Tuning a nanobody against the peptide chaperone PqqD

The surface this nanobody covers on PqqD, the pyrroloquinoline quinone biosynthesis peptide chaperone from a Vulcanimicrobiota bacterium, is formed by a pair of strands and the helices beside them. It is largely nonpolar in the middle, with basic side chains around the rim. All structures and binding effects described here come from computation, and none has been measured.

Target sequence: MTAPSRPQLGKGVKLRHDRDGGVMLLVPEGALVLNPPAAMALGLVDGKRTLSEIVDAVVERFDVAPDRAADDIGTLLDRLAERGFILPAANEAS

Starting nanobody (116 residues): EVQLVESGGGLVQAGGSLRLSCAASGSIDDALFVGWYRQAPGKQRVVVASIIGYGTTEYSNSVKGRFTISRDNAKNTVYLQMNSLKPEDTAVYYCWLFYSGGREYWGQGTQVTVSS

Structure prediction before any mutation:
């Protein structure tokens, strides 16, 4: 588990949608097109929620299997954290 | 802060139609999701329909083919067209907007009652 316990988005990382109807994560290197559960999960990355809380919220709002959601969201957040696009909350850096 | 006001609910016979509206006090252009949820008496609030961005719509299995969600960004309004209504559709329907940074807003709800 390489992602922080209460992740937040790094500098220059934003969620945006475009006129063609998708949601993207904008990063310094480009843009990642996101499926709906991923887009919501990243929208909940606010430095205040744990991975478990993010997964629970996505499961509550989408008809997805909880273990599938936990695996997919966890993998996504781990990969983004490895690239510095997700950072720990400030109060967790002690 | 965005305030949401639902309208269009009411009493309708089974097989009938209703169109719900959700007027937002501010821009919905940047909302990552817009959606409708419903809560029947004694049950949990559950998703009915949602739009990610402007393009991809999702529907619960119980409403597919009968309900249509849409958004009108120029009017800051979200709609739910409900056709072929059934008594099990009886619920309070809530409008939902979700923005990045975990900012989400819910309306107060509008009652839909479908009689047999």
């Amino acid at each position: 588990m390489t992602a922080p316990s209460r992740p937040q988005l790094g500098k220059g990382v934003k969620l945006r949608h475009d006129r063609d109807g998708g949601v993207m994560l904008l990063v310094p290197e480009g843009a990642l097109v996101l499926n709906p559960p991923a887009a919501m999960a990243l929208g909940l990355v606010d430095g205040k929620r744990t991975l478990s809380e993010i997964v629970d919220a996505v499961v509550e709002r989408f008809d997805v299997a909880p273990d599938r959601a936990a695996d997919d969201i966890g993998t996504l957040l781990d990969r983004l954290a490895e690239r510095g696009f997700i950072l720990p909350a400030a109060n967790e850096a002690s | 802060e965005v305030q949401l006001v639902e309208s269009g609910g009411g009493l309708v016979q089974a097989g009938g139609s209703l169109r719900l509206s959700c007027a937002a006090s501010g821009s919905i252009d940047d909302a990552l999701f817009v959606g409708w949820y419903r809560q029947a008496p004694g049950k949990q609030r559950v998703v009915v329909a949602s739009i990610i961005g402007y393009g991809t719509t999702e529907y619960s299995n119980s409403v597919k083919g009968r309900f249509t969600i849409s958004r009108d960004n120029a009017k800051n309004t979200v709609y739910l067209q409900m056709n072929s209504l059934k008594p099990e559709d009886t619920a309070v329907y809530y409008c939902w907007l979700f923005y990045s940074g975990g900012r989400e807003y819910w309306g107060q709800g509008t009652q839909v009652t479908v009689s047999s």

Residues are numbered sequentially along each chain, without an antibody numbering scheme. In the starting model, the binder's CDR1 and CDR2 cover the target's strands and reach the helix that begins near target P36. CDR3 lies along target M40, G43 and L44, while binder Y37, W96 and E104 gather around target R61. Each variant makes one mutation in the binder and is compared with the best design so far, initially the starting sequence.

1. A31V, in CDR1, is expected to hurt binding. The original alanine only grazes target H17, and with valine the nanobody can no longer be placed on the target with confidence. So slight a contact does not explain the loss, though a branched side chain may disturb the shape of the loop.

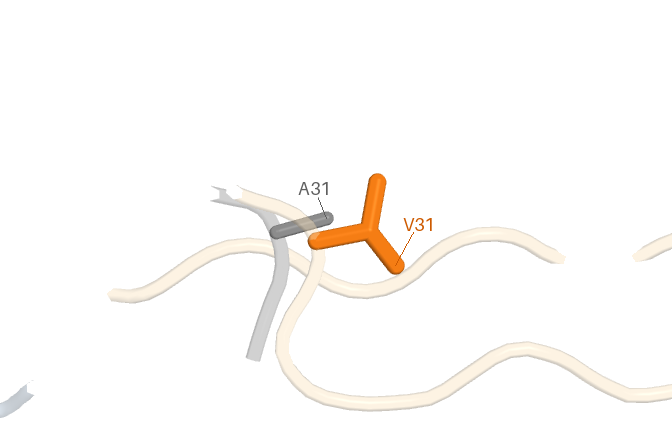
A31V, with no target residue near enough to draw; in the close-ups, the old side chain is gray, the new one orange and target residues blue. Only one of the repeated predictions is pictured each time, with dashes for its possible hydrogen bonds; the discussion ignores those that don't recur across predictions.

2. With F33P, also in CDR1, predicted binding is weaker. The phenylalanine lies against target P36, A39, M40 and F62, a hydrophobic patch well suited to an aromatic ring. The proline variant has no reliable pose. Proline probably covers too little of the patch, and it also restricts the backbone and removes an amide hydrogen.

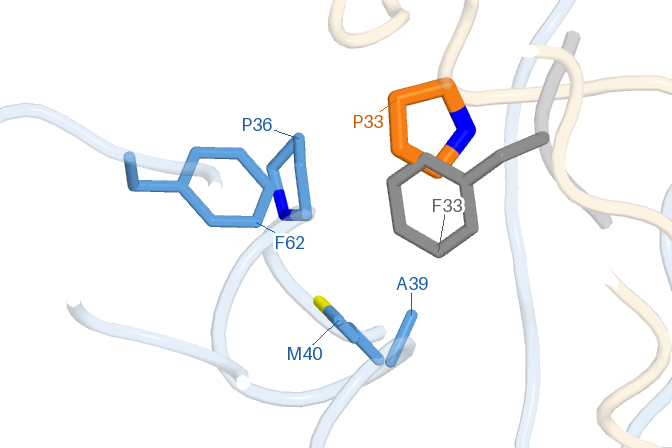
F33P beside target P36, A39, M40 and F62.

3. F98A, in CDR3, leaves predicted binding about the same. Phenylalanine rests on target M40, G43 and L44, whereas alanine makes no lasting contact. Binder F33 also loses P36 and F62, and binder G101 loses its backbone hydrogen bond to G43. In exchange, binder L32 reaches H17, W96 reaches M40, and the G102 backbone bonds to target R49. These gains may offset the losses, suggesting that the ring at 98 costs about as much as it contributes. The binder keeps F98 for the next variant.

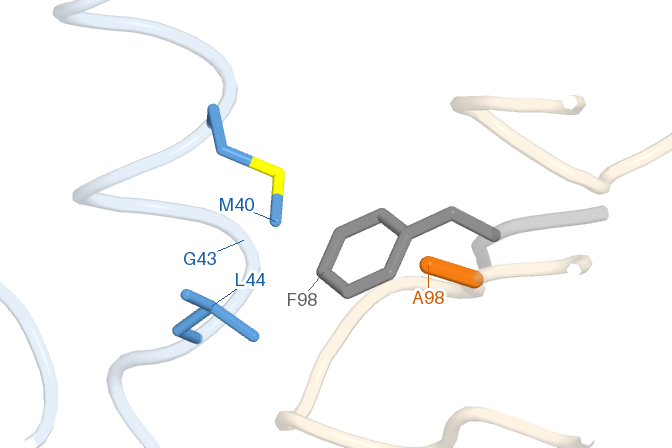
F98A with target M40, G43 and L44.

4. A31Y weakens predicted binding. In place of alanine's faint touch on target H17, the large aromatic residue yields no dependable model of the complex. Valine and tyrosine differ greatly in shape yet fare alike, so CDR1 may need a small residue here, although the contacts do not show why.

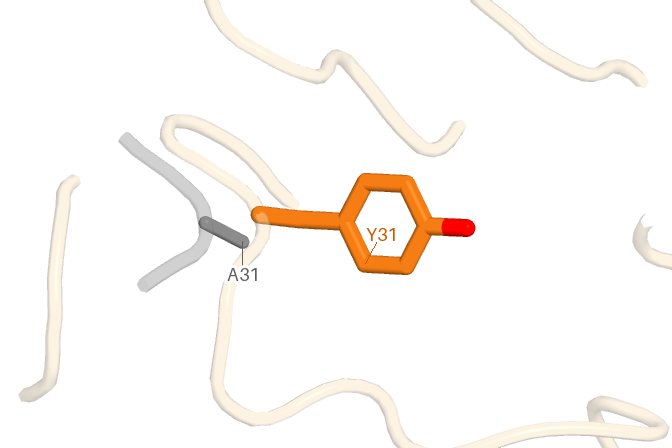
A31Y, with no target residue within drawing distance.

5. G53L, in CDR2, is expected to hurt. The glycine skims target H17, G21, G22 and V23, and the leucine variant fails to settle into a convincing pose. A glycine with little contact does not necessarily mark an empty pocket. Here it probably lets the loop pass close to the target, leaving no room for a leucine.

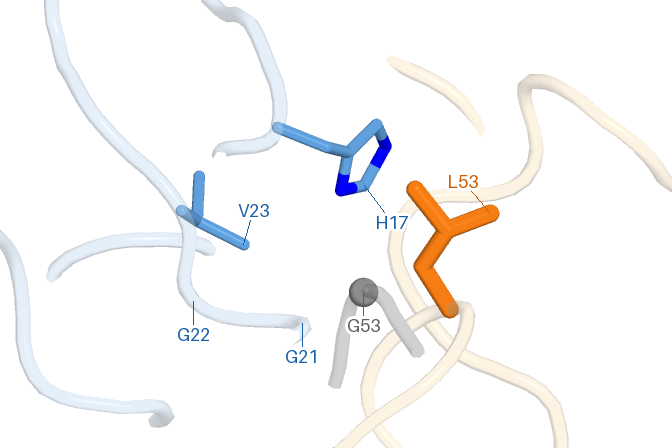
G53L next to target H17, G21, G22 and V23.

6. Predicted binding falls with G102L, in CDR3. The glycine forms a backbone-to-backbone hydrogen bond with target G43, and with leucine the position of the binder becomes uncertain. Leucine has the backbone groups needed for that bond, so the likelier problem is that its side chain hinders the close approach or changes the bend of the loop.

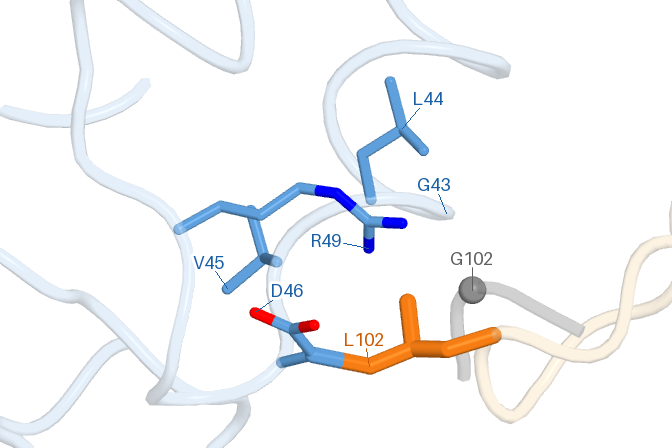
G102L near target G43, L44, V45, D46 and R49.

7. For S100V, in CDR3, the prediction is weaker binding. Serine sits at the edge of contact with target L15 and G43, and valine gives no trustworthy arrangement of the two proteins. A nearby leucine might seem to invite a hydrophobic partner, but valine branches right beside the backbone and has no polar group. Either feature could be unsuitable here.

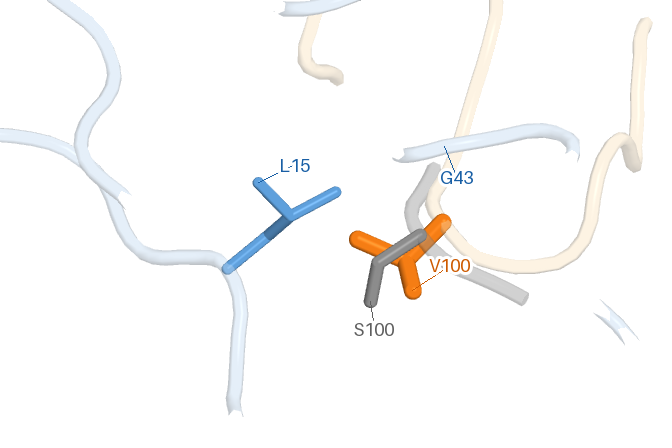
S100V with target L15 and G43.

8. Y99S, in CDR3, makes little difference to predicted binding. Tyrosine only brushes target G43, and serine has no persistent contact. Binder G101 and G102 lose their backbone bonds to G43, while the binder's D30 backbone gains a bond to target H17 and W96 gains contact with M40. The ring appears to add little directly, and the shifts elsewhere seem to balance. Y99 is retained.

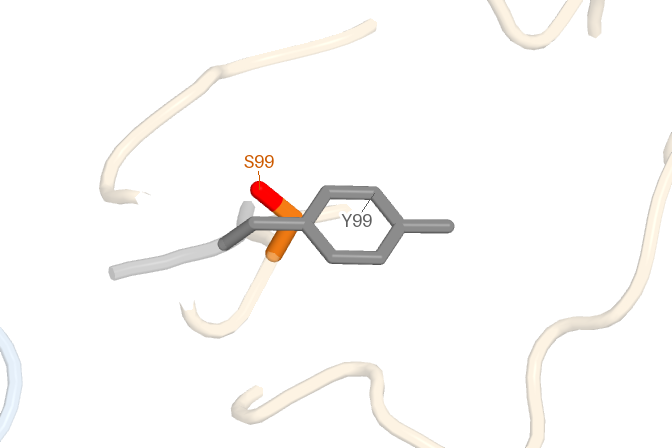
Y99S, which has no target residue close enough to show.

9. G101A, in CDR3, is expected to hurt binding. Like its neighbor at 102, this glycine bonds to the backbone of target G43, and adding just a methyl group leaves the pose unresolved. That bond disappears in variants 3 and 8 without a net penalty, so its loss is an unlikely explanation by itself. The loop may instead need a backbone conformation that glycine adopts more easily.

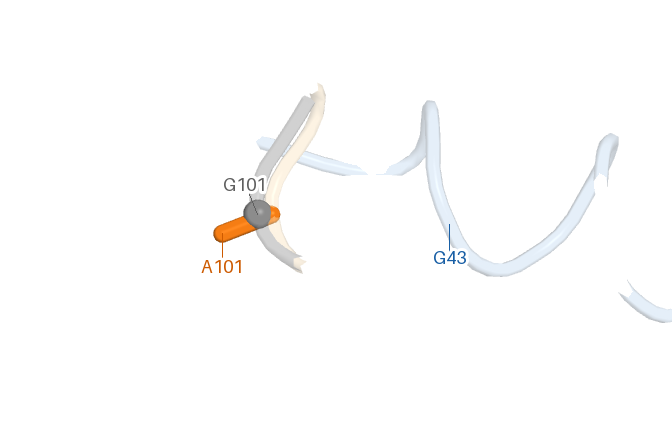
G101A beside target G43.

10. F33W gives weaker predicted binding. Tryptophan preserves the aromatic character that phenylalanine brings to target P36, A39, M40 and F62, yet no confident complex emerges. Together with the proline result, this suggests that the patch selects for size and shape: phenylalanine fits, and the larger double ring probably does not.

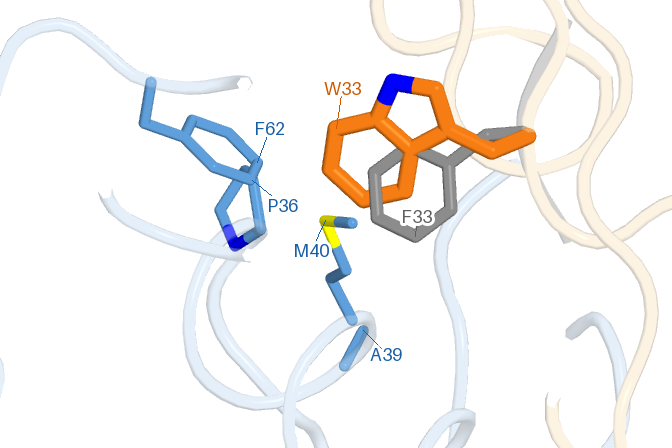
F33W against target P36, A39, M40 and F62.

11. L32M, in CDR1, is expected neither to help nor to hurt. Leucine contacts target L15 and V23; methionine keeps these and extends to A39 and G43. Both side chains suit this nonpolar surface, but the wider reach brings no predicted advantage, perhaps because a flexible methionine gives up more freedom on binding. Leucine stays.

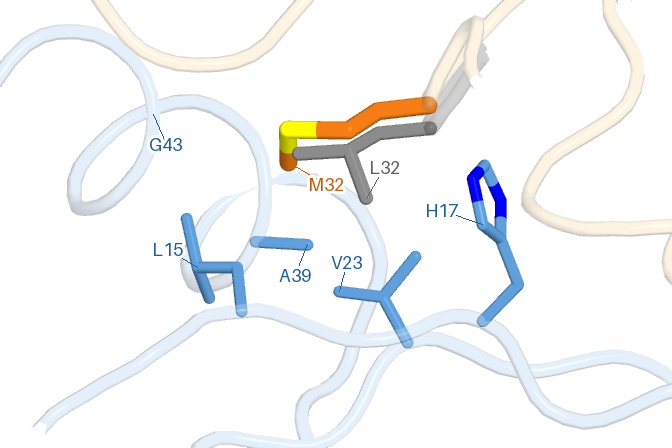
L32M among target L15, H17, V23, A39 and G43.

12. With W96I, at the base of CDR3, predicted binding is weaker. Tryptophan lies against target R61, and the isoleucine variant cannot be positioned reliably. A broad aromatic face is a good partner for arginine, since it can cover the aliphatic stem and attract the positive charge. Isoleucine is smaller and lacks that attraction, which may account for the result.

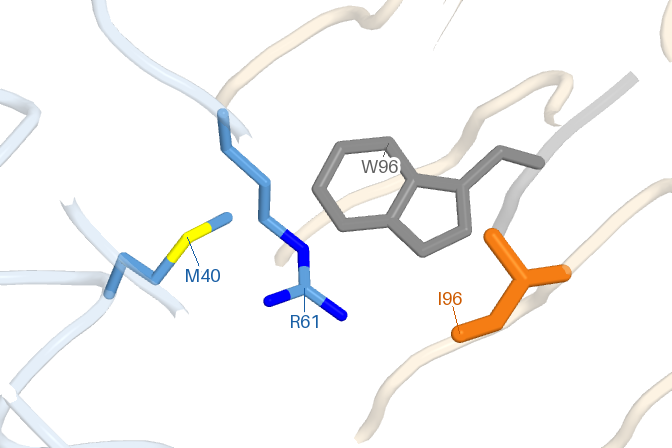
W96I with target M40 and R61.

13. F98L, in CDR3, makes predicted binding much stronger. Leucine touches the same target residues as phenylalanine: M40, G43 and L44. The differences lie around it. Binder W96 now reaches M40, the G102 backbone bonds to target R49, and binder E104 adds a salt bridge to R49, although G101 loses its bond to G43. The new W96 and G102 contacts also appear with alanine at 98, which suggests that removing the ring lets the loop settle against the helix. Leucine seems to allow this while still filling the hydrophobic site that alanine leaves vacant. This variant becomes the best design so far.

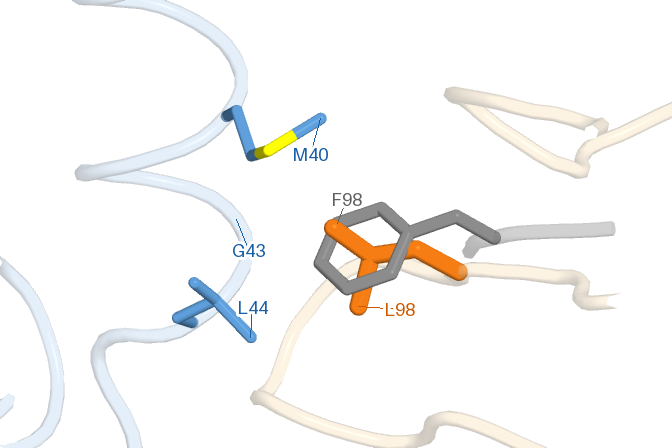
F98L against target M40, G43 and L44.

14. L98S is expected to hurt binding greatly. Leucine's packing against target M40, G43 and L44 gives way to a model with no secure pose. Serine is probably too short to fill the site and too polar for its surroundings. The series at 98 thus points to a medium-sized hydrophobic side chain, and leucine is kept.

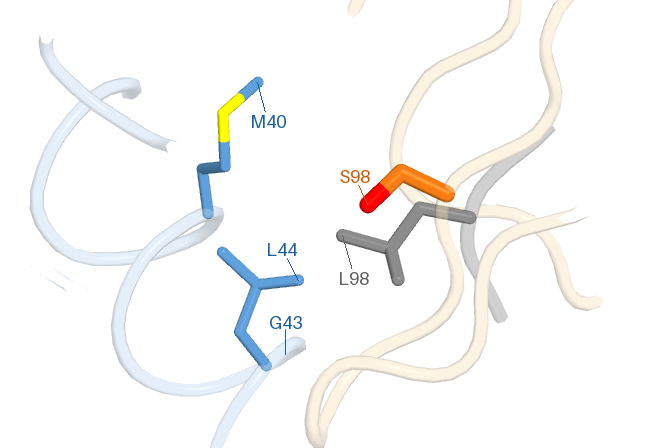
L98S, laid onto the earlier design's pose, with target M40, G43 and L44.

15. Predicted binding is essentially unchanged by S100D. Where serine barely reaches target L15 and G43, aspartate makes a definite contact with L15 but gains no steady hydrogen bond or salt bridge. The position evidently tolerates a negative charge, though this short side chain may be unable to bring it to a partner. The mutation is not carried forward.

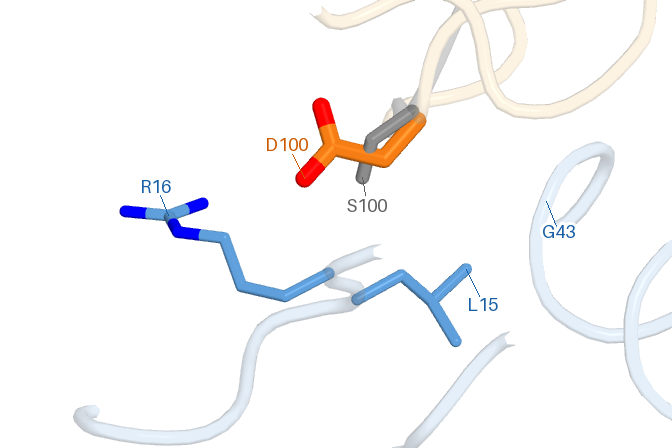
S100D near target L15, R16 and G43.

16. G102Q lowers predicted binding. In the best design so far, the glycine backbone bonds to target G43 and R49. Glutamine instead hydrogen-bonds to the backbone of target L42 and G43 and lies against G43 and D46, while binder G55 gains a backbone bond to target G21. These additions apparently do not make up for the original arrangement, including its link to R49. Since both leucine and glutamine are unfavorable at 102, the absence of a side chain is probably what suits this position.

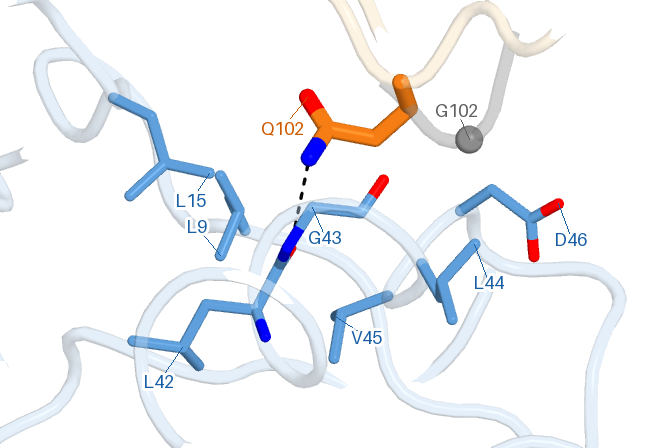
G102Q among target L9, L15, L42, G43, L44, V45 and D46.

17. S100E is expected to help. Serine's marginal contacts are replaced by a glutamate that lies along target L9, K14 and L15 and hydrogen-bonds to the L15 backbone. The backbone bond between binder G55 and target G21 appears here too. Glutamate is one methylene longer than aspartate, and that reach plausibly lets its carboxylate find the target's backbone, something valine's side chain cannot do at all. The basic K14 and R16 nearby may also favor an acid. The best design so far is now F98L + S100E.

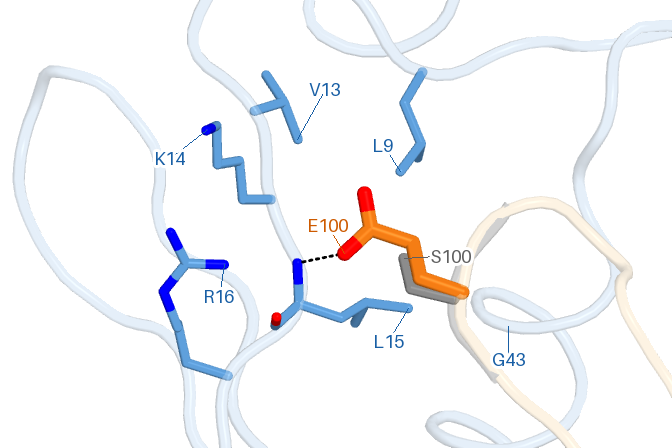
S100E with target L9, V13, K14, L15, R16 and G43.

18. With I52F, in CDR2, predicted binding is stronger. At this stage isoleucine contacts only target P36, whereas phenylalanine spreads across G22, V23, N35, P36 and A39. The ring appears to fill a space between the target's strand and helix, where its flat face can rest on backbone and small nonpolar side chains. Binder E100 loses contact with target L9, but the balance is favorable, and I52F joins the best design so far.

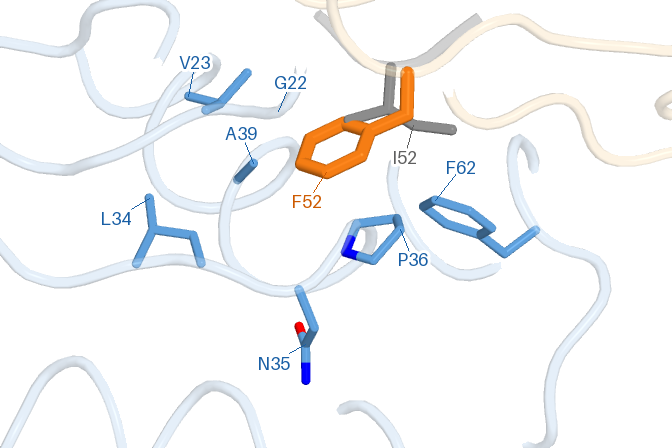
I52F beside target G22, V23, L34, N35, P36, A39 and F62.

19. D29A, in CDR1, has no appreciable effect on predicted binding. The aspartate backbone bonds to target H17 in the starting model, but by now the residue only grazes H17, and alanine does the same. The acidic side chain appears to contribute little, and with no gain from removing it, D29 remains.

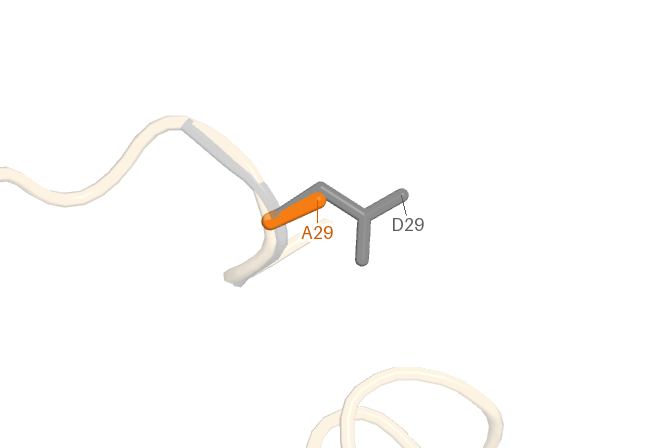
D29A, with no target residue near enough to be drawn.

The best design overall is I52F + F98L + S100E. Its predicted binding is much stronger than that of the starting nanobody, and its interface is modelled with confidence. In this model, binder E100 also forms a salt bridge with target R16, the A31 backbone bonds to target H17, and both G101 and G102 bond to the backbone of target G43.

Final sequence: EVQLVESGGGLVQAGGSLRLSCAASGSIDDALFVGWYRQAPGKQRVVVASIFGYGTTEYSNSVKGRFTISRDNAKNTVYLQMNSLKPEDTAVYYCWLLYEGGREYWGQGTQVTVSS

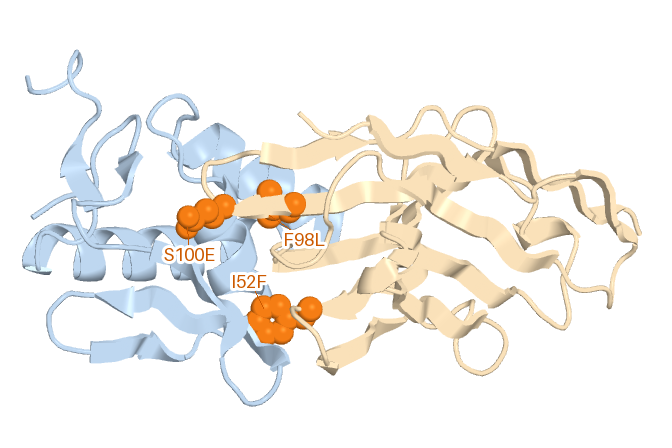
The whole final complex, with the target in pale blue, the binder in pale orange and the side chains that differ from the start as orange spheres.

Against this surface of PqqD, the predictions favor a hydrophobic center with closely matched side chains. Binder position 98 does best with leucine over target M40, G43 and L44. Phenylalanine suits position 33, on target P36, A39, M40 and F62, and position 52, between the strand and the helix. Leucine or methionine serves at 32, against target L15 and V23.

At the rim, the models favor partners for the target's arginines and exposed backbone. Binder W96 and Y37 flank target R61, E104 pairs with R49 and R61, and a glutamate at 100 is long enough to reach the L15 backbone and R16. Of these, only positions 96 and 100 are tested by mutation. Where the loops run close to the target, the predictions favor glycine at binder positions 53, 101 and 102 and alanine at 31.

The changes to avoid, by the same predictions, are added bulk at those small residues, proline or tryptophan at 33, isoleucine at 96, serine at 98 and valine at 100. The mutations tried at 29 and 99 matter little. Extra contacts alone are a poor guide, as L32M and G102Q show; the favored side chains appear to fit their own sites while letting the neighboring loops lie close against the target.